# Packing Around a Phenylalanine Pair: Redesigning a Minibinder Loop by Loop and Helix by Helix

Two neighbouring phenylalanines sit on an exposed loop of this target, and they set the terms for anything that binds there. The target is a DUF1499 domain-containing protein from Jeotgalibacillus; the sequence shown may be only one domain of it. Everything said here about structure and binding comes from computer prediction, not from measurement.

Target sequence: MNLSDRLQNGKLLPLEDKPNNVSTQTDDTKKKLDPLPYRGSKEDSKKRLKSILESMDKVVIKNENDSMIYAIETSSFFKFKDDIDFLFSDEEQVIHFRSASRVGHSDLGVNKKRMETIRRLYMEEM

Starting minibinder, 77 residues: SLLYLLYAQLYSIVYKNLGPEKAEIVYELYKKYGKDDIIVFAQKVDEEFKDVEPEVTKRLVEKAKKVFEQYEKEKAQ

Co-folded model of the target and the binder:
Amino acid sequence: MNLSDRLQNGKLLPLEDKPNNVSTQTDDTKKKLDPLPYRGSKEDSKKRLKSILESMDKVVIKNENDSMIYAIETSSFFKFKDDIDFLFSDEEQVIHFRSASRVGHSDLGVNKKRMETIRRLYMEEM
Amino acid sequence: SLLYLLYAQLYSIVYKNLGPEKAEIVYELYKKYGKDDIIVFAQKVDEEFKDVEPEVTKRLVEKAKKVFEQYEKEKAQ
């Protein structure tokens, strides 16, 4: 899977016109979330975020490069997939993210709740 | 509807393999989530029955697969 396919014009892919996705890089104020601040260097921040993702059941990191992490959360037996993208911005000193279900219309807030959980863990003191 | 068809299929499999008490849970999930999106209902069933014997989940997947394929086909039009 090519990580450049997860970007459009240097930003994370735009959201679909459904309630089952959220992003830090969207014009839809109802689905917009704040990015994560760097905690130390980009490398420190990326290491911290990867540790959190690896601790989450059903979440698998599928690909990464210097500025991006792509992960998927897969349900237990029906194998529904939610895409979770992170883009590290040295210019802004933040991590942008996008969390989106591949199928369906409503997610009952699961994508937003997932990112809120990641934020809470990421912002906690060790 | 496809949602009702999915519910009936999953209820039947759970009843036959796990008994009526477990099948009642499928009915309760259908009552609570069946008015929304078929995928939402399916996700709740997935969460509820994630730890049952693999043979049972295999049967659930087999029955639901055609319904999900038809759902995606109808949404693409």
């Amino acid at each position: 899977m090519n990580l450049s396919d997860r970007l459009q014009n240097g930003k994370l892919l735009p959201l679909e016109d459904k309630p089952n996705n959220v992003s830090t890089q969207t014009d839809d104020t109802k689905k917009k979330l704040d990015p994560l601040p760097y905690r130390g260097s980009k490398e420190d921040s990326k290491k911290r975020l990867k540790s959190i993702l690896e601790s989450m059941d059903k979440v698998v990191i599928k690909n990464e490069n210097d500025s991006m992490i792509y992960a998927i959360e897969t349900s237990s037996f029906f194998k529904f997939k939610d895409d979770i993208d992170f883009l590290f911005s040295d210019e802004e000193q933040v991590i942008h993210f996008r969390s989106a279900s591949r199928v369906g219309h409503s997610d009952l807030g699961v994508n937003k709740k997932r990112m809120e959980t990641i934020r809470r863990l990421y912002m906690e003191e060790m | 509807s496809l949602l009702y068809l999915l519910y009936a299929q999953l209820y039947s499999i759970v009843y036959k393999n796990l008994g009526p008490e477990k099948a009642e849970i499928v009915y309760e999930l259908y009552k609570k989530y069946g008015k929304d999106d078929i995928i939402v209902f399916a996700q709740k069933v997935d969460e509820e029955f994630k730890d049952v014997e693999p043979e049972v989940t295999k049967r659930l997947v087999e029955k639901a697969k055609k319904v999900f394929e038809q759902y995606e086909k109808e949404k693409a039009q």

The pair is the target's Phe77 and Phe78, with Phe80 close behind. In the starting model, the binder's helices 3 and 4 supply most of the surface around them, and Leu10 on helix 1 also reaches Phe78. The binder's Asp46 adds polar contacts to the same loop. Further along, the target's Val103 to Leu108 form a second contact area, and Asp82 and Ser101 lie on strands nearby.

## Ala8Val/Asp36Phe

Problem: Two replacements arrive together, Ala8Val on helix 1 and Asp36Phe in the loop before helix 3. Is this variant predicted to improve on the working design?

Solution: Yes, an improvement is predicted, and both replacements are carried forward. Neither Ala8 nor Val8 has a steady contact with the target. Asp36 has none either, but Phe36 rests against the target's Leu108. Exchanging a charged side chain for a greasy aromatic one plausibly suits that leucine, though the two changes were never separated.

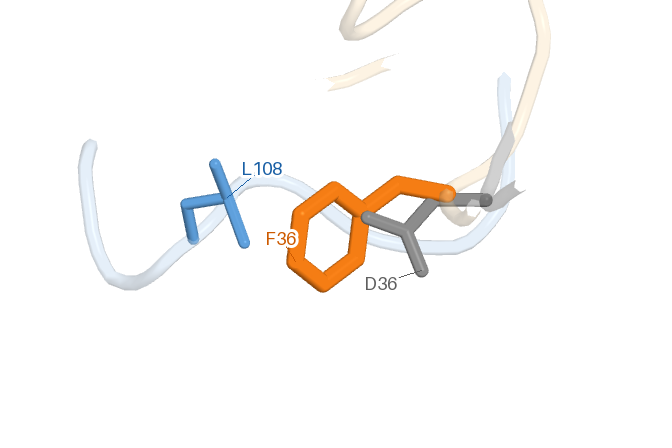
Asp36Phe in close-up, with the old side chain in gray, the new one in orange and the target's Leu108 in blue. Each close-up shows one of several predicted models, with close polar atoms joined by dashes; some don't hold up in repeat predictions, and the text doesn't count them.

## Ala42Leu

Problem: Ala42 is on helix 3 of the binder. Characterise the predicted binding outcome of Ala42Leu.

Solution: Impaired binding is predicted, so Ala42 stays. Alanine and leucine both touch the target's Phe78 and Phe80. With leucine, however, the binder's Leu10 and Phe68 lose their contacts with Phe78. The larger side chain probably crowds its neighbours, costing more than it adds.

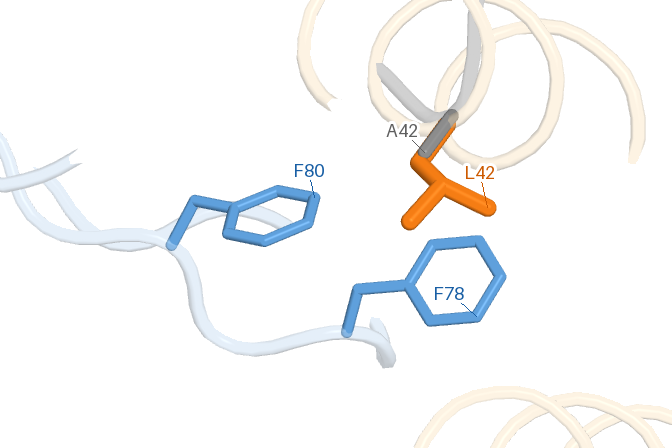
Ala42Leu in close-up, with the target's Phe78 and Phe80.

## Ile39Tyr

Problem: Ile39 sits near the start of helix 3. What's the verdict on Ile39Tyr?

Solution: Unfavourable, with weaker binding predicted; isoleucine is kept. Both side chains contact the target's Phe80, Val103 and Gly104, so the contacts don't explain the loss. Tyrosine does bring a polar hydroxyl and more bulk to a largely nonpolar spot, which may count against it.

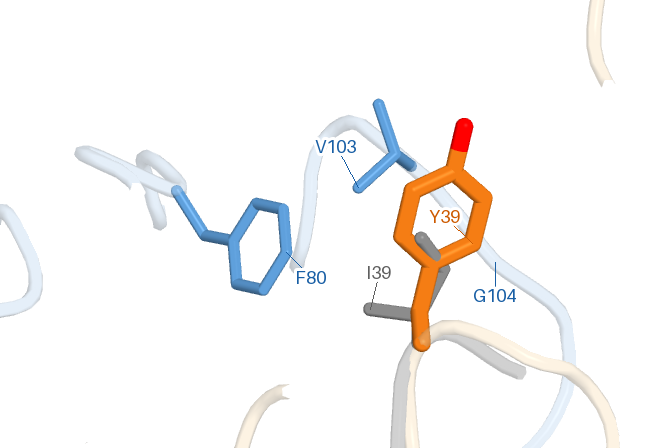
Ile39Tyr in close-up, with the target's Phe80, Val103 and Gly104.

## Val40Tyr

Problem: Next door on helix 3 is Val40. Is the Val40Tyr variant predicted to be better than the working design?

Solution: No, a step backward is predicted, and Val40 remains. Valine lies against the target's Ser106 and Leu108. Tyrosine keeps Leu108 but exchanges Ser106 for Asp107. The larger aromatic ring seems to fit this patch less well than compact valine does.

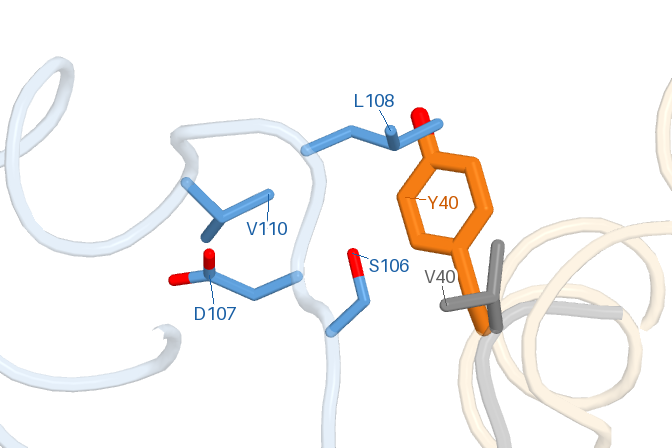
Val40Tyr in close-up, with the target's Ser106, Asp107, Leu108 and Val110.

## Glu72Gln

Problem: Glu72 is towards the end of helix 4. How does Glu72Gln affect predicted binding?

Solution: Binding is predicted to be impaired, so the glutamate stays. Before and after, this residue only grazes the target's Val103. The replacement removes a negative charge while keeping a similar size, but no contact shows what that charge was doing, and the reason remains open.

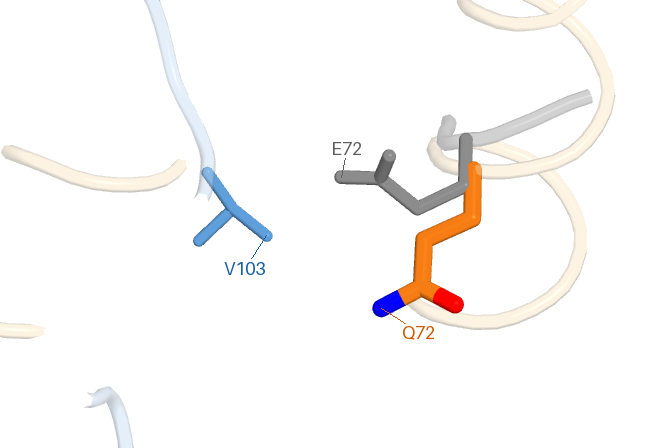
Glu72Gln in close-up, with the target's Val103.

## Gln43Lys

Problem: Gln43 is on helix 3, one position after Ala42. What's the verdict on Gln43Lys?

Solution: Favourable: binding is predicted to improve, and Lys43 joins the working design. Glutamine touches the target's Phe80. Lysine keeps that contact and adds a salt bridge with the target's Asp82, a natural match of opposite charges and the likely source of the gain. One blemish appears elsewhere, as the binder's Lys75 now comes close to the target's Lys18, two like charges.

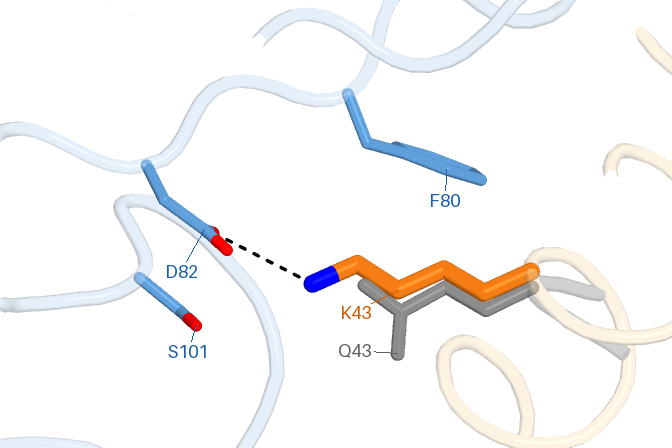
Gln43Lys in close-up, with the target's Phe80, Asp82 and Ser101.

## Lys43Leu

Problem: The same position is tried with a nonpolar side chain. Is the Lys43Leu variant predicted to improve on the working design?

Solution: No, a large step backward is predicted, and Lys43 stays. Leucine still meets the target's Phe80, but the salt bridge with Asp82 is gone. The binder's Leu10 also loses its contact with Phe78. Leaving Asp82 without its charged partner probably accounts for part of the drop.

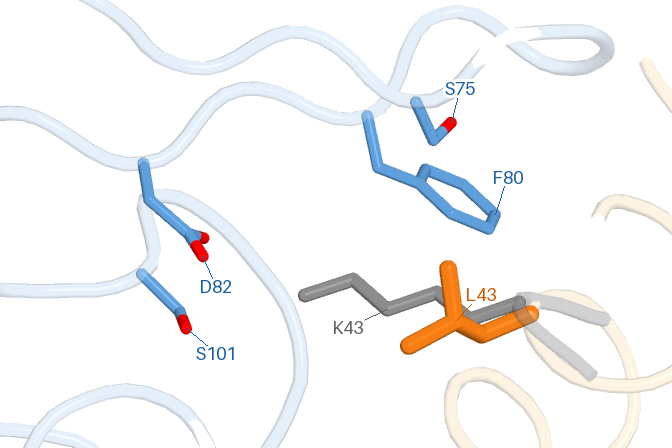
Lys43Leu in close-up, with the target's Ser75, Phe80, Asp82 and Ser101.

## Lys43Val

Problem: Valine is a smaller nonpolar choice at position 43. Characterise the predicted outcome of Lys43Val.

Solution: Impaired binding is predicted, though the drop is not as large as with leucine. Lysine is retained. Valine holds on to the target's Phe80 and gives up the salt bridge with Asp82, with no other contact listed as lost. That fits the idea that a positive charge is useful here.

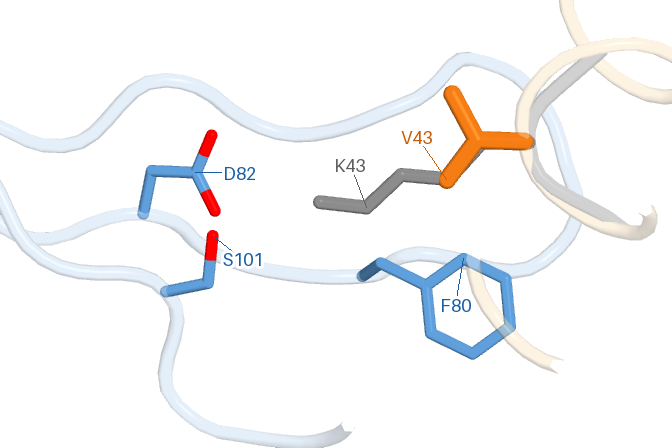
Lys43Val in close-up, with the target's Phe80, Asp82 and Ser101.

## Asp46Ala/Phe68Leu

Problem: Two replacements come together, Asp46Ala on helix 3 and Phe68Leu on helix 4. What's the verdict on the pair?

Solution: Unfavourable, with much weaker binding predicted; neither is kept. Asp46 hydrogen-bonds to the target's Ser75 and to the backbone of Ser76, Phe77 and Phe78, while Phe68 covers Phe78 and Phe80. The variant gives no reliable model of the complex, so its new contacts can't be read. Alanine can't make the aspartate's side-chain hydrogen bonds, which may well matter, but the pair doesn't show how the blame divides.

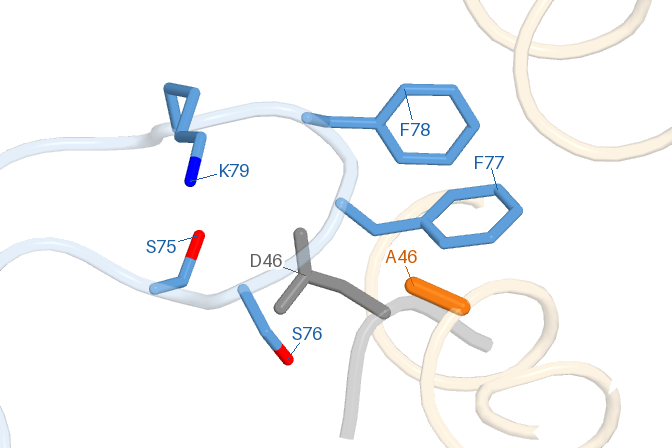
Asp46Ala in close-up, with the target's Ser75, Ser76, Phe77, Phe78 and Lys79.

## Ala42Trp/Lys50Tyr

Problem: Ala42Trp on helix 3 is combined with Lys50Tyr in the loop that follows. Is this variant predicted to beat the working design?

Solution: No, it is predicted to be far worse, and both original residues stay. Ala42 nestles against the target's Phe78 and Phe80; Lys50 only brushes the target's Lys58, Ser76 and Phe77. No trustworthy placement of the variant emerges. Tryptophan is much bulkier than alanine and may not fit, but the two changes aren't separated.

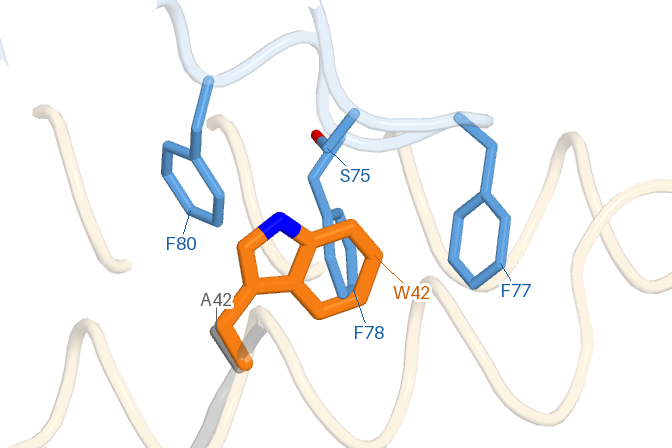
Ala42Trp in close-up, with the variant laid onto the earlier design's pose and the target's Ser75, Phe77, Phe78 and Phe80 shown.

## Leu60Phe

Problem: Leu60 is on helix 4. How is Leu60Phe predicted to change binding?

Solution: Binding is predicted to be badly impaired, so leucine stays. Leu60 contacts the target's Phe77, whereas Phe60 contacts Phe78 instead. The variant even gains a hydrogen bond from the binder's Lys43 to the target's Ser101 and loses the Lys75–Lys18 like-charge approach. Those apparent benefits don't rescue it; giving up leucine's cover of Phe77 is a plausible cost.

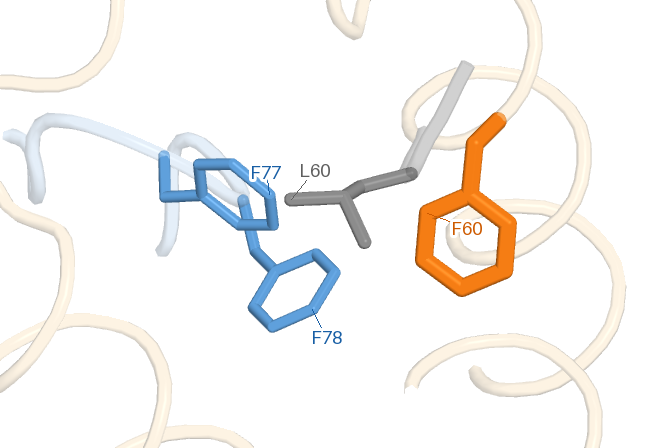
Leu60Phe in close-up, with the target's Phe77 and Phe78.

## Thr57Gln

Problem: Thr57 is also on helix 4. What's the verdict on Thr57Gln?

Solution: Favourable: binding is predicted to improve, and Gln57 is carried forward. Threonine and glutamine both touch the target's Phe77, so the list of contacts doesn't explain the gain. Glutamine is longer and still polar, and may simply cover the ring more fully.

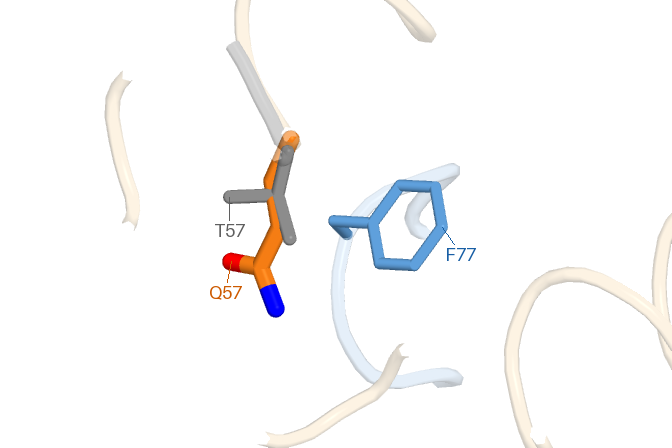
Thr57Gln in close-up, with the target's Phe77.

## Gln57Phe

Problem: Position 57 now receives an aromatic side chain. Is the Gln57Phe variant predicted to improve on the working design?

Solution: No, a step backward is predicted, and Gln57 stays. Phe57 still meets the target's Phe77, and the binder's Glu72 gains a hydrogen bond to the backbone of the target's Gly104. But the binder's Phe49 and Leu60 both lose Phe77. The bulky ring seems to displace good neighbours.

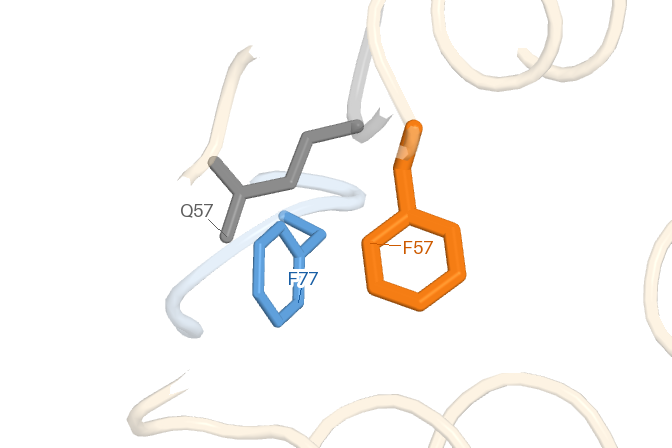
Gln57Phe in close-up, with the target's Phe77.

## Val45Ala

Problem: Val45 is in the middle of helix 3. Characterise the predicted outcome of Val45Ala.

Solution: Severely impaired binding is predicted, and valine is kept. Val45 lies against the target's Phe78. The variant yields no dependable complex, so no replacement contact can be described. Alanine offers less nonpolar surface to the phenylalanine, a likely part of the problem.

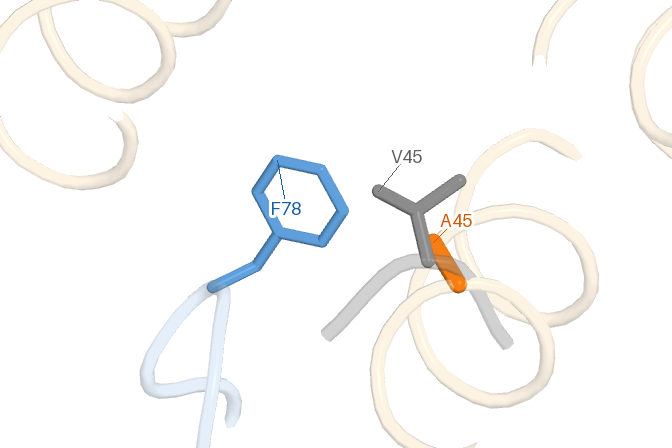
Val45Ala in close-up, with the target's Phe78.

## Ala64Lys

Problem: Ala64 is on helix 4. What's the verdict on Ala64Lys?

Solution: Unfavourable, with much weaker binding predicted; alanine stays. Ala64 sits against the target's Phe78, and with lysine the prediction no longer settles on a credible complex. A long, charged side chain is probably a poor match for this tight, nonpolar spot.

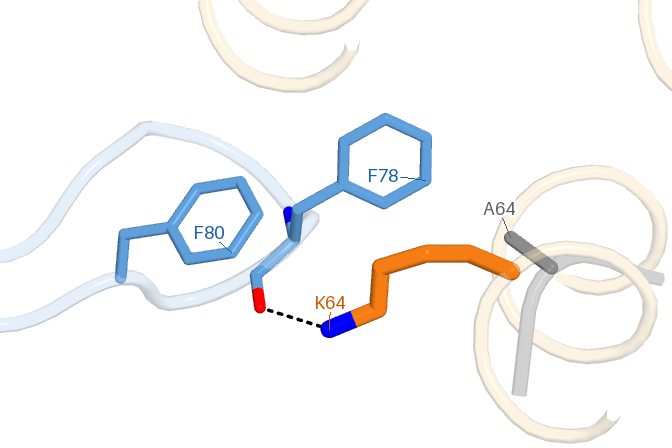
Ala64Lys in close-up, with the target's Phe78 and Phe80.

## Asp46Glu

Problem: Asp46 is replaced alone this time, with its charge preserved. Is Asp46Glu predicted to be an improvement on the working design?

Solution: No, it is predicted to be far worse, and aspartate remains. Glutamate shows the same contacts, including the hydrogen bonds to the target's Ser75 and to the backbone of Ser76, Phe77 and Phe78. The contacts therefore don't explain the drop. The plain difference is glutamate's extra length, which may suit this site less well.

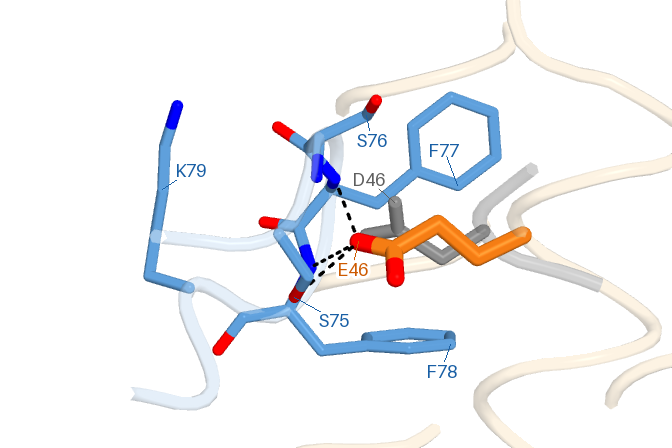
Asp46Glu in close-up, with the target's Ser75, Ser76, Phe77, Phe78 and Lys79.

## Ala42Ile/Glu72Ser

Problem: Ala42Ile on helix 3 is paired with Glu72Ser on helix 4. How does the pair affect predicted binding?

Solution: Binding is predicted to be much weaker, and neither replacement is kept. Ile42 still touches the target's Phe78 and Phe80, but the binder's Leu10 and Phe68 lose Phe78, just as they do with leucine at position 42. Ser72 loses even the faint brush with Val103. Crowding by isoleucine is a reasonable suspicion, though the pair can't assign shares.

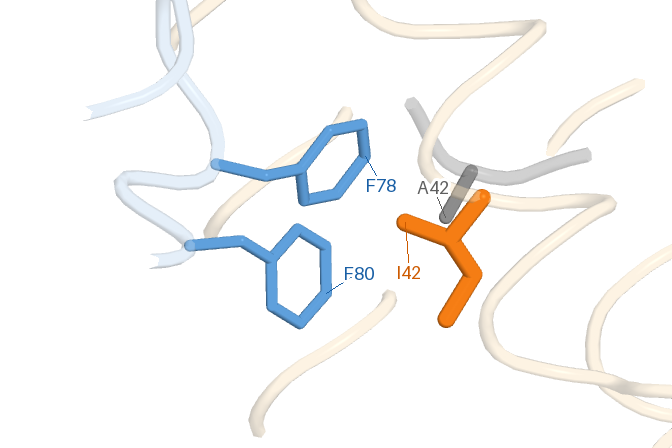
Ala42Ile in close-up, with the target's Phe78 and Phe80.

## The best design

The overall best is the working design with Ala8Val, Asp36Phe, Gln43Lys and Thr57Gln, predicted to bind far better than the starting minibinder.

Final sequence: SLLYLLYVQLYSIVYKNLGPEKAEIVYELYKKYGKFDIIVFAKKVDEEFKDVEPEVQKRLVEKAKKVFEQYEKEKAQ

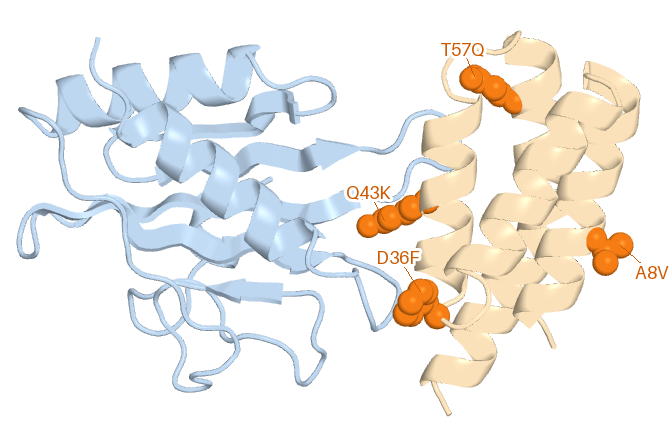
The whole final complex, with the target in pale blue, the binder in pale orange and the side chains that differ from the start as orange spheres.

## What this target wants from a binder

The predictions favor a close nonpolar surface around the target's Phe77, Phe78 and Phe80. On the binder, Val45 and Leu60 are best left alone: shortening the first or making the second aromatic is predicted to be costly. Position 42 favors small alanine, since leucine alone is worse and the isoleucine and tryptophan variants, each paired with another change, fare worse still. Ala64 also looks like a place to stay small and uncharged.

Polar chemistry matters at chosen points. Position 46 favors aspartate specifically, as even glutamate is predicted to be much worse. Position 43 favors lysine, facing the target's Asp82, over glutamine, valine or leucine. Position 57 favors glutamine over both threonine and phenylalanine.

Around the target's Val103 to Leu108, Ile39 and Val40 are predicted to serve better than tyrosine. Phe36 offers useful nonpolar contact with Leu108, though its benefit was only seen alongside Ala8Val. Glu72 is better kept than changed to glutamine, for reasons the contacts leave unclear.

Above all, avoid judging a replacement by its own contacts alone. Several larger side chains here reach the intended phenylalanine while their neighbours let go of it.